# Redesigning a minibinder against an F420-dependent oxidoreductase

A tryptophan on one of the target's helices is the most distinctive residue of this site, which also includes a loop tryptophan, several methionines and a scattering of charged side chains. The target was a TIGR03618 family F420-dependent PPOX class oxidoreductase from Actinomycetota, possibly a single domain of it.

Target sequence: MSRRGIIRMTEAEVESYLTSGRDLQVASINADGTPHLVTMWFALVDGDLCFWTYGRSQKIVNLQRDPRVTVLVADGDVYEQLRGVSVAGTATVIEDRDEVNAIGEAVFEKYWMPITDEAVREGVHAMGAKRLGVRISLDKVVSWDHSKLEGAY

Starting binder, a helical protein of 67 residues: MSELERRLEENFAEVRALARGEPPSLSIDELKRRANEFADRFKELDDSAERYLDAVDVMFFVVELAE

Folding the sequences together gives this model.
Amino acid sequence: MSRRGIIRMTEAEVESYLTSGRDLQVASINADGTPHLVTMWFALVDGDLCFWTYGRSQKIVNLQRDPRVTVLVADGDVYEQLRGVSVAGTATVIEDRDEVNAIGEAVFEKYWMPITDEAVREGVHAMGAKRLGVRISLDKVVSWDHSKLEGAY
Amino acid sequence: MSELERRLEENFAEVRALARGEPPSLSIDELKRRANEFADRFKELDDSAERYLDAVDVMFFVVELAE
Repeated sequence: MSRRGIIRMTEAEVESYLTSGRDLQVASINADGTPHLVTMWFALVDGDLCFWTYGRSQKIVNLQRDPRVTVLVADGDVYEQLRGVSVAGTATVIEDRDEVNAIGEAVFEKYWMPITDEAVREGVHAMGAKRLGVRISLDKVVSWDHSKLEGAY
Repeated sequence: MSELERRLEENFAEVRALARGEPPSLSIDELKRRANEFADRFKELDDSAERYLDAVDVMFFVVELAE
């Protein structure tokens, strides 16, 4: 088995890795063709990678003009610990308030706490009043987990 | 930025305790004061710092519910 095949994550491993509280790097395309790169918090919603962000932000302006997006989650301090997931695709910008709120709830629950109180849920929705959602399907996934090398290195 | 991030995480833990109905070690007033300090430090940051502004918004939101 090639080194690249050995380190590839399974679909379940990718999902588990993306469920953790790690940061997402988001690359979008500026009008002049240069990359815009920012860090976001995100959640998986119905198997898609989603985040919410202010509707007037540069990343929304970029994605509404050119929906091509690349995202990355990665960690590891030394070669044997390197892990990551990269997804390339097209972003769907979500304006429907119920869908945006669902994304916001998922992000809030991932990084803060479960929503078990309607007052908390209403507060999360209020924080999203000026936000839009971004949805990215996990279609073109590249992954690596160097811990799988186990001396093959 | 690592000290600011550490202080943010510490205040975050206090606010989470408050949200769960547990007594935080800091007063409501102190939690508000720290949240304002974070908001001031982060307001000059651009698109790249949005998640820290999100954290500050959650802190204000949780503290307000506890009052």

The binder initially lay with helix 3 across the site and helix 1 against the target's Trp112 and Met113. Each step made substitutions in the template, meaning the best binder so far. All structures, gains and losses described here were computed, and none was measured.

## Step 1. D54S and A55F

On binder helix 3, Asp54 formed a salt bridge with target Arg131, and Ala55 lay against target Trp41 and Trp112. Substituting both was predicted to strengthen binding, and the variant became the template.

Ser54 held Arg131 through a hydrogen bond, while Phe55 met the same tryptophans with a larger surface. Binder Arg20 also gained a hydrogen bond to the target's Trp112 backbone. Added aromatic packing may have helped, but neither substitution was tested alone.

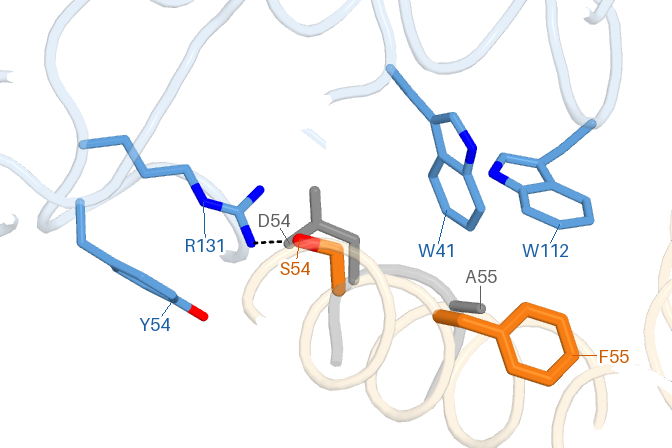
D54S and A55F, with old side chains in gray, new ones in orange, and target Trp41, Tyr54, Trp112 and Arg131 in blue. Throughout, dashed lines are the polar contacts of just the one model drawn; the text follows the consensus of the predictions, so the two can differ.

## Step 2. D47E and R51M

Asp47, on helix 3, touched target His36 and Val38, hydrogen-bonded to His36 and the Lys59 backbone, and paired with Lys59's charge. Binder Arg51 bridged to target Asp23 and rested on Thr39 and Trp41. The result was a large predicted loss, so the template stood.

Glu47 kept His36 and Lys59 but shifted toward target Ser57 and Gln58. Met51 gave up the salt bridge while adding contact with target Met40, and binder Val58 left target Phe108. These changes did not clearly explain so large a loss.

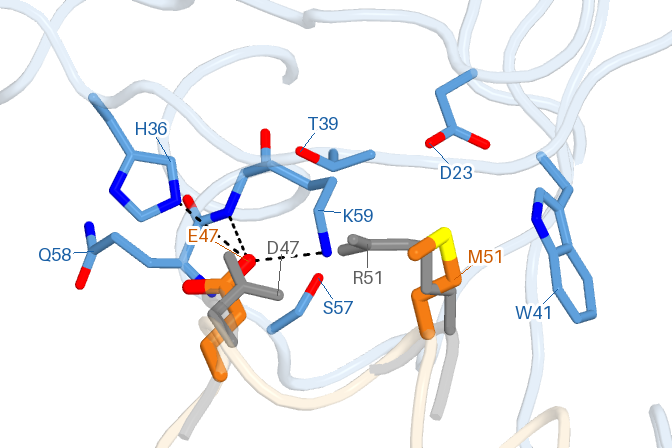
D47E and R51M beside target Asp23, His36, Trp41 and Lys59.

## Step 3. D47N and F61L

Binder Asp47 supplied the charge facing target Lys59, while Phe61, farther along helix 3, sat among target Phe108, Val120, Gly123 and Met127. This pair was predicted to weaken binding greatly and was dropped.

No reliable bound arrangement emerged. Removing the charge, shrinking the aromatic side chain, or both could have loosened the helix from the site.

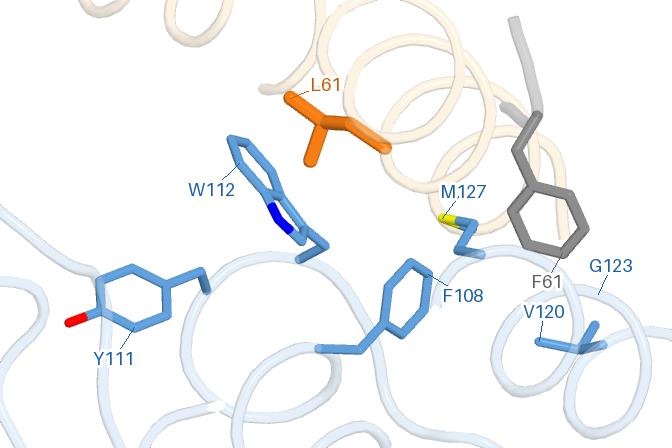
F61L laid onto the template's pose, near target Phe108, Val120, Gly123 and Met127.

## Step 4. R20Q and V58S

Arg20 on helix 1 hydrogen-bonded to the target's Trp112 backbone, and Val58 on helix 3 touched target Phe108 and Trp112. A large predicted loss followed, leaving the template unchanged.

The variant could not be placed with confidence. Both substitutions altered contacts with Trp112, so their effects could not be separated.

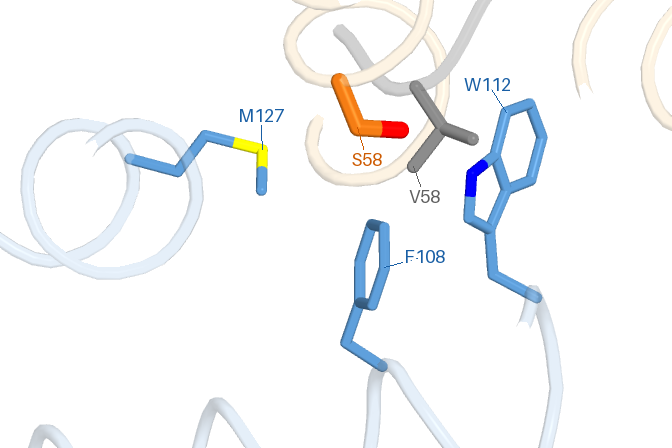
V58S with target Phe108, Trp112 and Met127.

## Step 5. L8F

Leu8, on helix 1, had no consistent contact with the target. Phenylalanine there gave a predicted gain and was carried forward.

The new ring reached target Trp41, probably covering surface that leucine could not. Binder Glu9 also gained a salt bridge to target Arg22, and binder Ala19 and Glu50 picked up target Trp112 and Met40, respectively, although binder Val58 lost Phe108. Some of the benefit may therefore have come from a reseating of the binder.

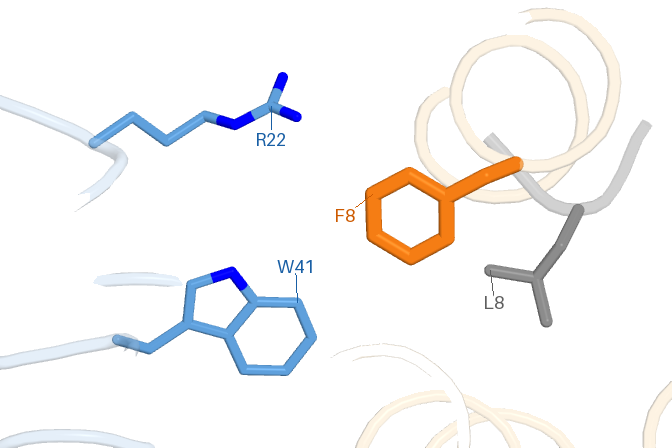
L8F beside target Arg22 and Trp41.

## Step 6. R16L and F61T

Arg16 on helix 1 leaned on target Trp112, and binder Phe61 covered the patch around target Val120 and Met127. Binding was predicted to weaken sharply, and neither substitution was kept.

There was no dependable pose to inspect. As in step 3, a smaller residue had replaced Phe61, suggesting that the patch needs a broad ring, though a second substitution was present each time.

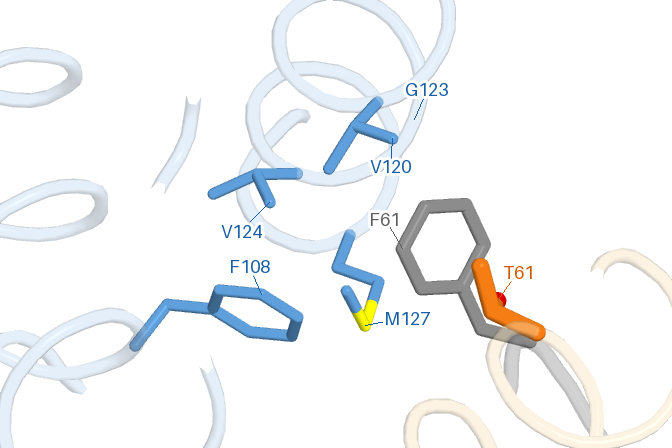
F61T laid onto the template's pose, among target Phe108, Val120, Gly123, Val124 and Met127.

## Step 7. R20Q and D47E

Binder Arg20 still reached the target's Trp112 backbone, and Asp47 sat against target His36, Val38 and Lys59. The combination produced a predicted loss and was set aside.

Gln20 only grazed Trp112, while Glu47 again traded Val38 for target Ser57 and Gln58. A close approach between the positive charges of binder Arg51 and target Arg22 disappeared, without rescuing the variant. The shorter glutamine's failure to keep the backbone hydrogen bond was a plausible cost.

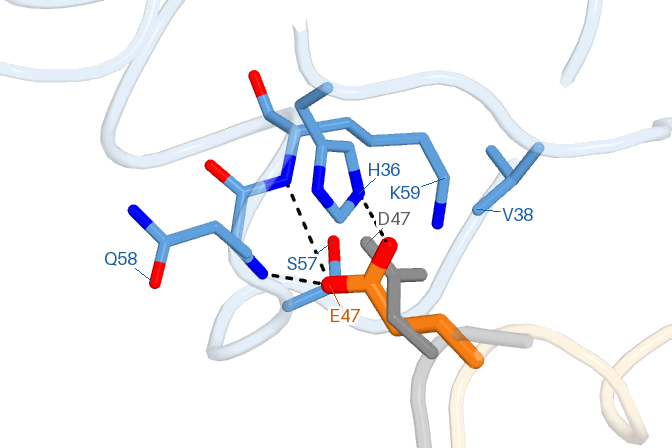
D47E with target His36, Val38, Ser57, Gln58 and Lys59.

## Step 8. R51M and D57E

Binder Arg51 touched target Thr39 and Trp41 and paired with Asp23, but also lay near the like-charged Arg22. Asp57 on helix 3 touched target Met127. These substitutions were predicted to strengthen binding, and both entered the template.

Met51 preserved the packing on Thr39 and Trp41 without putting a charge beside Arg22. The longer Glu57 made a hydrogen bond to target Tyr54 and a salt bridge to Arg131. Since R51M had been part of the loss in step 2, either Glu57 supplied the gain or methionine's value depended on its surroundings.

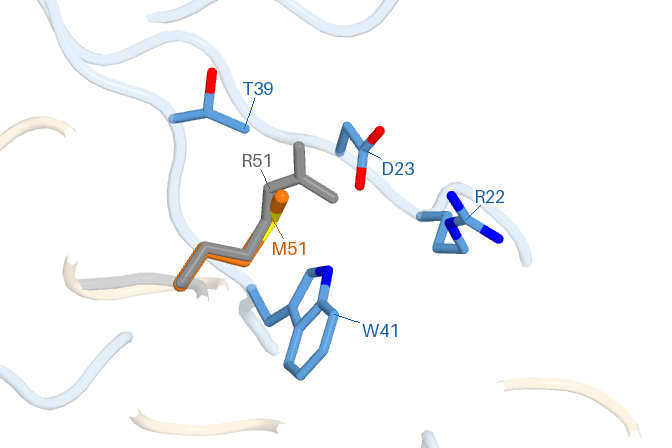
R51M near target Arg22, Asp23, Thr39 and Trp41.

## Step 9. A17R and D47E

Ala17 on helix 1 made no lasting target contact, while Asp47 retained its place at target His36, Val38 and Lys59. The outcome was a predicted loss, and the template was retained.

Arg17 found no steady partner. Glu47 moved toward target Ser57 and Gln58 and kept the salt bridge, but lost Val38 and the hydrogen bond to the Lys59 backbone. That poorer fit may have mattered, although an indirect effect of Arg17 remained possible.

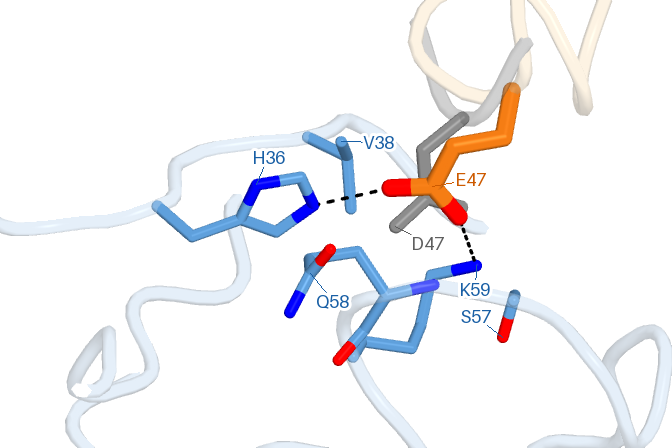
D47E among target His36, Val38, Ser57, Gln58 and Lys59.

## Step 10. D47E, F55A and V58S

Along helix 3, Asp47 engaged target His36, Val38 and Lys59, Phe55 touched target Trp41 and Trp112, and Val58 touched Trp112. Together the substitutions gave a predicted gain and formed the new template.

Glu47 now hydrogen-bonded to target His36, Ser57 and the backbone of Gln58 and Lys59, keeping the salt bridge. Ala55 retained Trp41, and Ser58 hydrogen-bonded to Trp112. Binder Met51, Met59 and Val62 gained target Met40, Trp112 and Phe108, respectively. In exchange, binder Phe8 left Trp41, Ala19 left Trp112, and Glu57 lost its bond to target Tyr54.

D47E and V58S had previously appeared only in losses. Perhaps less bulk in the middle of the helix let it settle into a position that suited them.

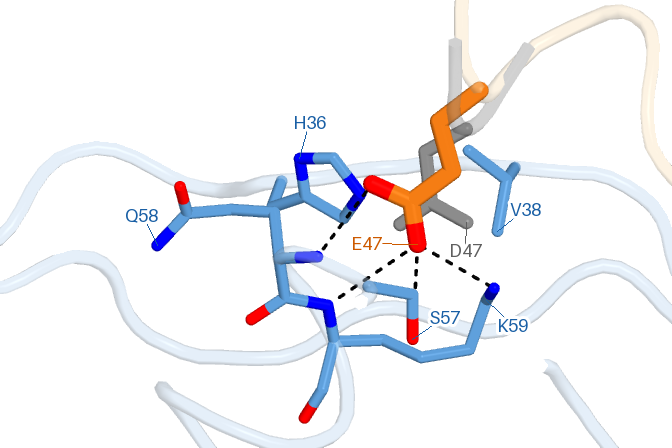
D47E facing target His36, Val38, Ser57, Gln58 and Lys59.

## Step 11. E47N and M59Y

Binder Glu47 held the polar network around target Lys59, and Met59 on helix 3 lay on target Trp112. The pair was predicted to weaken binding substantially and was discarded.

Asn47 made no stable contact, and binder Glu50 lost its packing on target Met40 and Thr53, whereas Tyr59 still touched Trp112. Together with step 3, this pointed toward a need for negative charge at position 47.

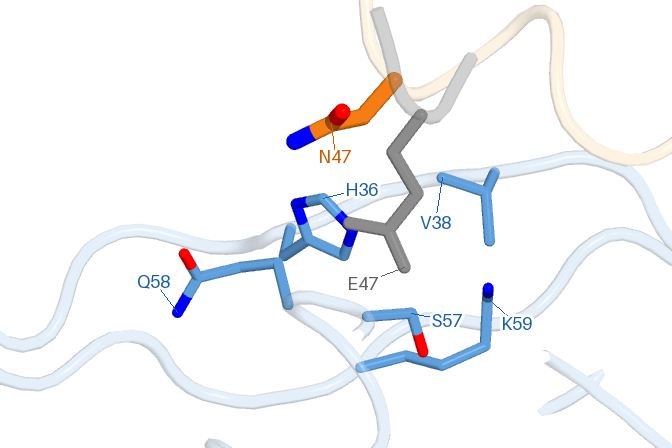
E47N with target His36, Ser57, Gln58 and Lys59.

## Step 12. M51R, E57A and S58F

Binder Met51 rested on target Thr39, Met40 and Trp41. Glu57 contacted target Met127 and Arg131, and Ser58 hydrogen-bonded to target Trp112. Changing all three brought a large predicted loss, and the template stayed.

No convincing complex was obtained. Alanine cannot form a salt bridge, phenylalanine might crowd Trp112, and arginine could restore repulsion from target Arg22, but the cause remained unresolved.

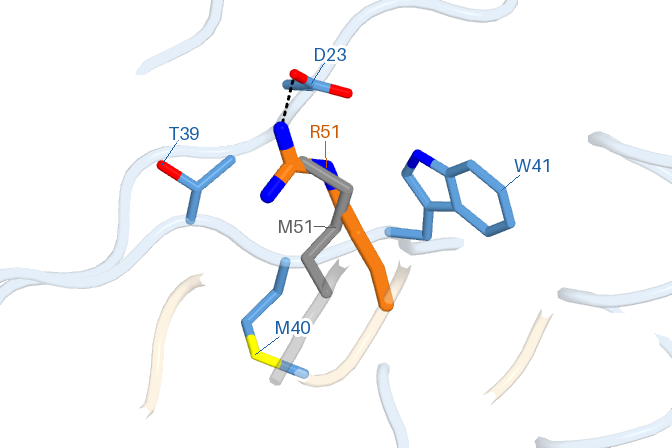
M51R beside target Asp23, Thr39, Met40 and Trp41.

## Step 13. E9D, V15N and F61L

On helix 1, Glu9 paired with target Arg22 and Val15 touched target Trp112. Binder Phe61 occupied its nonpolar patch. Predicted binding weakened markedly, so none of these was adopted.

The shorter Asp9 lost Arg22, and Asn15 set a polar amide against Trp112. Leu61 kept target Phe108 and Gly123 and reached Val124, but lost Val120 and Met127. Each change could have contributed, and the last agreed with the earlier losses involving Phe61.

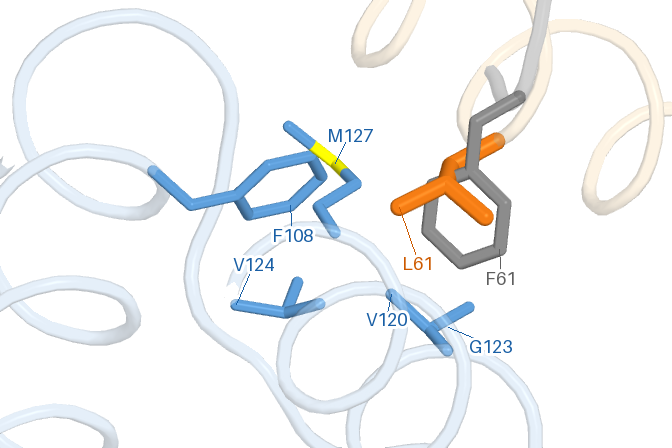
F61L among target Phe108, Val120, Gly123, Val124 and Met127.

## Step 14. R16S and E57D

Binder Arg16 only brushed target Lys110, Tyr111 and Trp112, while Glu57 lay on target Met127 and bridged to Arg131. Shortening both caused a large predicted loss, and the variant was rejected.

Ser16 made only glancing contacts, as did Asp57, which formed no salt bridge. Because aspartate preserved the charge, reach seemed to matter at position 57, though removing Arg16 may also have been costly.

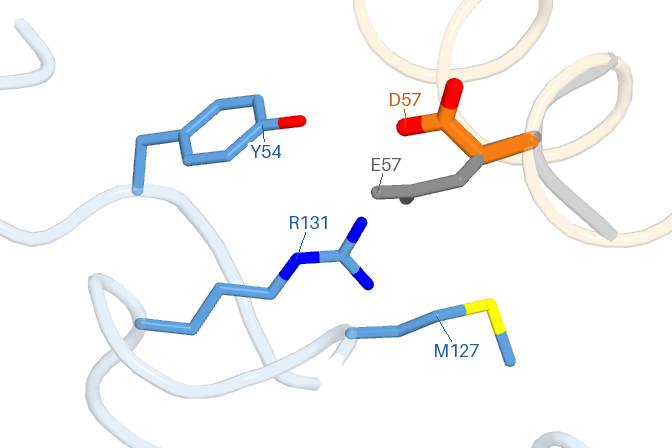
E57D with target Tyr54, Met127 and Arg131.

## Step 15. P24V, L31M and V62I

Pro24 in a binder loop and Leu31 on helix 2 had no regular target contact. Val62 on helix 3 touched target Phe108 and Trp112. The set was predicted to strengthen binding and became the template.

Val24 and Met31 likewise found no steady partners, and Ile62 met the same aromatic residues. Its extra carbon may have tightened the packing, or the other substitutions may have acted through the fold. The contacts did not settle this.

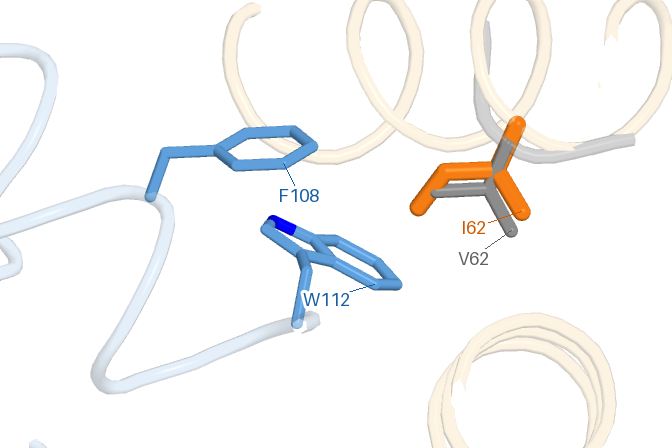
V62I against target Phe108 and Trp112.

## Step 16. E50M, M51S and M59W

Glu50 on helix 3 touched target Met40, hydrogen-bonded to Thr53 and the Tyr54 backbone, and formed a salt bridge with Lys59. Binder Met51 covered target Thr39, Met40 and Trp41, and binder Met59 touched Trp112. A large predicted loss left the template in place.

Met50 retained only packing on Tyr54. Ser51 hydrogen-bonded to the Thr39 backbone but lost Trp41, while Trp59 stayed on Trp112. The vanished polar network of Glu50 was a likely contributor, alongside thinner packing at position 51.

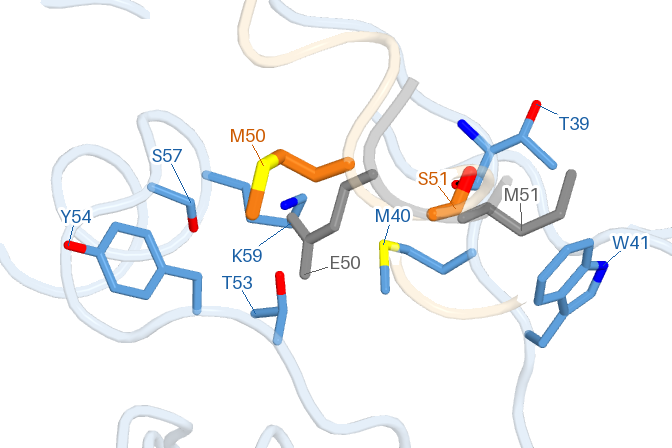
E50M and M51S near target Thr39, Met40, Trp41, Thr53, Tyr54 and Lys59.

## The resulting design

The best design came from step 15, with a confidently modelled interface and a large predicted gain over the start. It carried L8F, P24V, L31M, D47E, R51M, D54S, D57E, V58S and V62I, and position 55 had returned to alanine.

Final sequence: MSELERRFEENFAEVRALARGEPVSLSIDEMKRRANEFADRFKELDESAEMYLSAVESMFFIVELAE

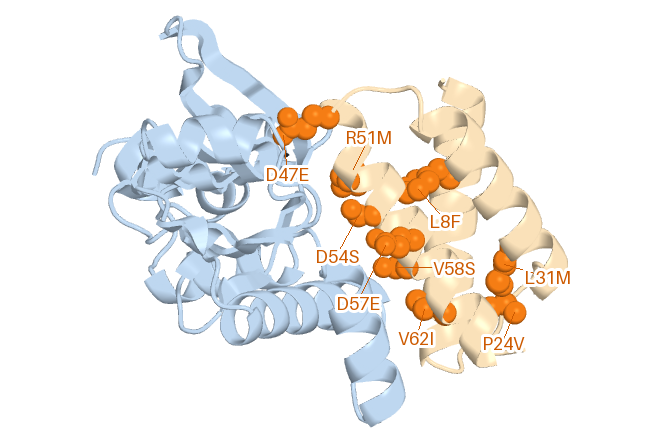
The whole final complex, with the target in pale blue, the binder in pale orange, and side chains that differ from the start as orange spheres.

## What this target wants from a binder

The predictions favored acidic side chains on helix 3: positions 47 and 50 facing target Lys59 and the nearby backbone, and a glutamate at 57 reaching target Arg131. Glutamate displaced aspartate at 47 only when accompanied by the small Ala55 and Ser58.

They also favored nonpolar cover for the target's aromatic residues. Binder Phe12, Val15, Met59 and Ile62 surrounded target Trp112, with hydrogen bonds from Ser58 and Arg20. Binder Met51 lay on target Trp41, and Phe61 spanned the patch from target Phe108 to Met127. Polar support came from binder Glu9, Arg16 and Ser54, which met target Arg22, the Tyr111 backbone and Arg131, respectively.

The predictions argued against neutralizing positions 47, 50 or 57, shortening Glu9 or Glu57, shrinking Phe61, and replacing Arg16 or Arg20. Each of these warnings came from combined substitutions, so the recurring patterns, such as the losses whenever Phe61 was replaced, deserve the most weight.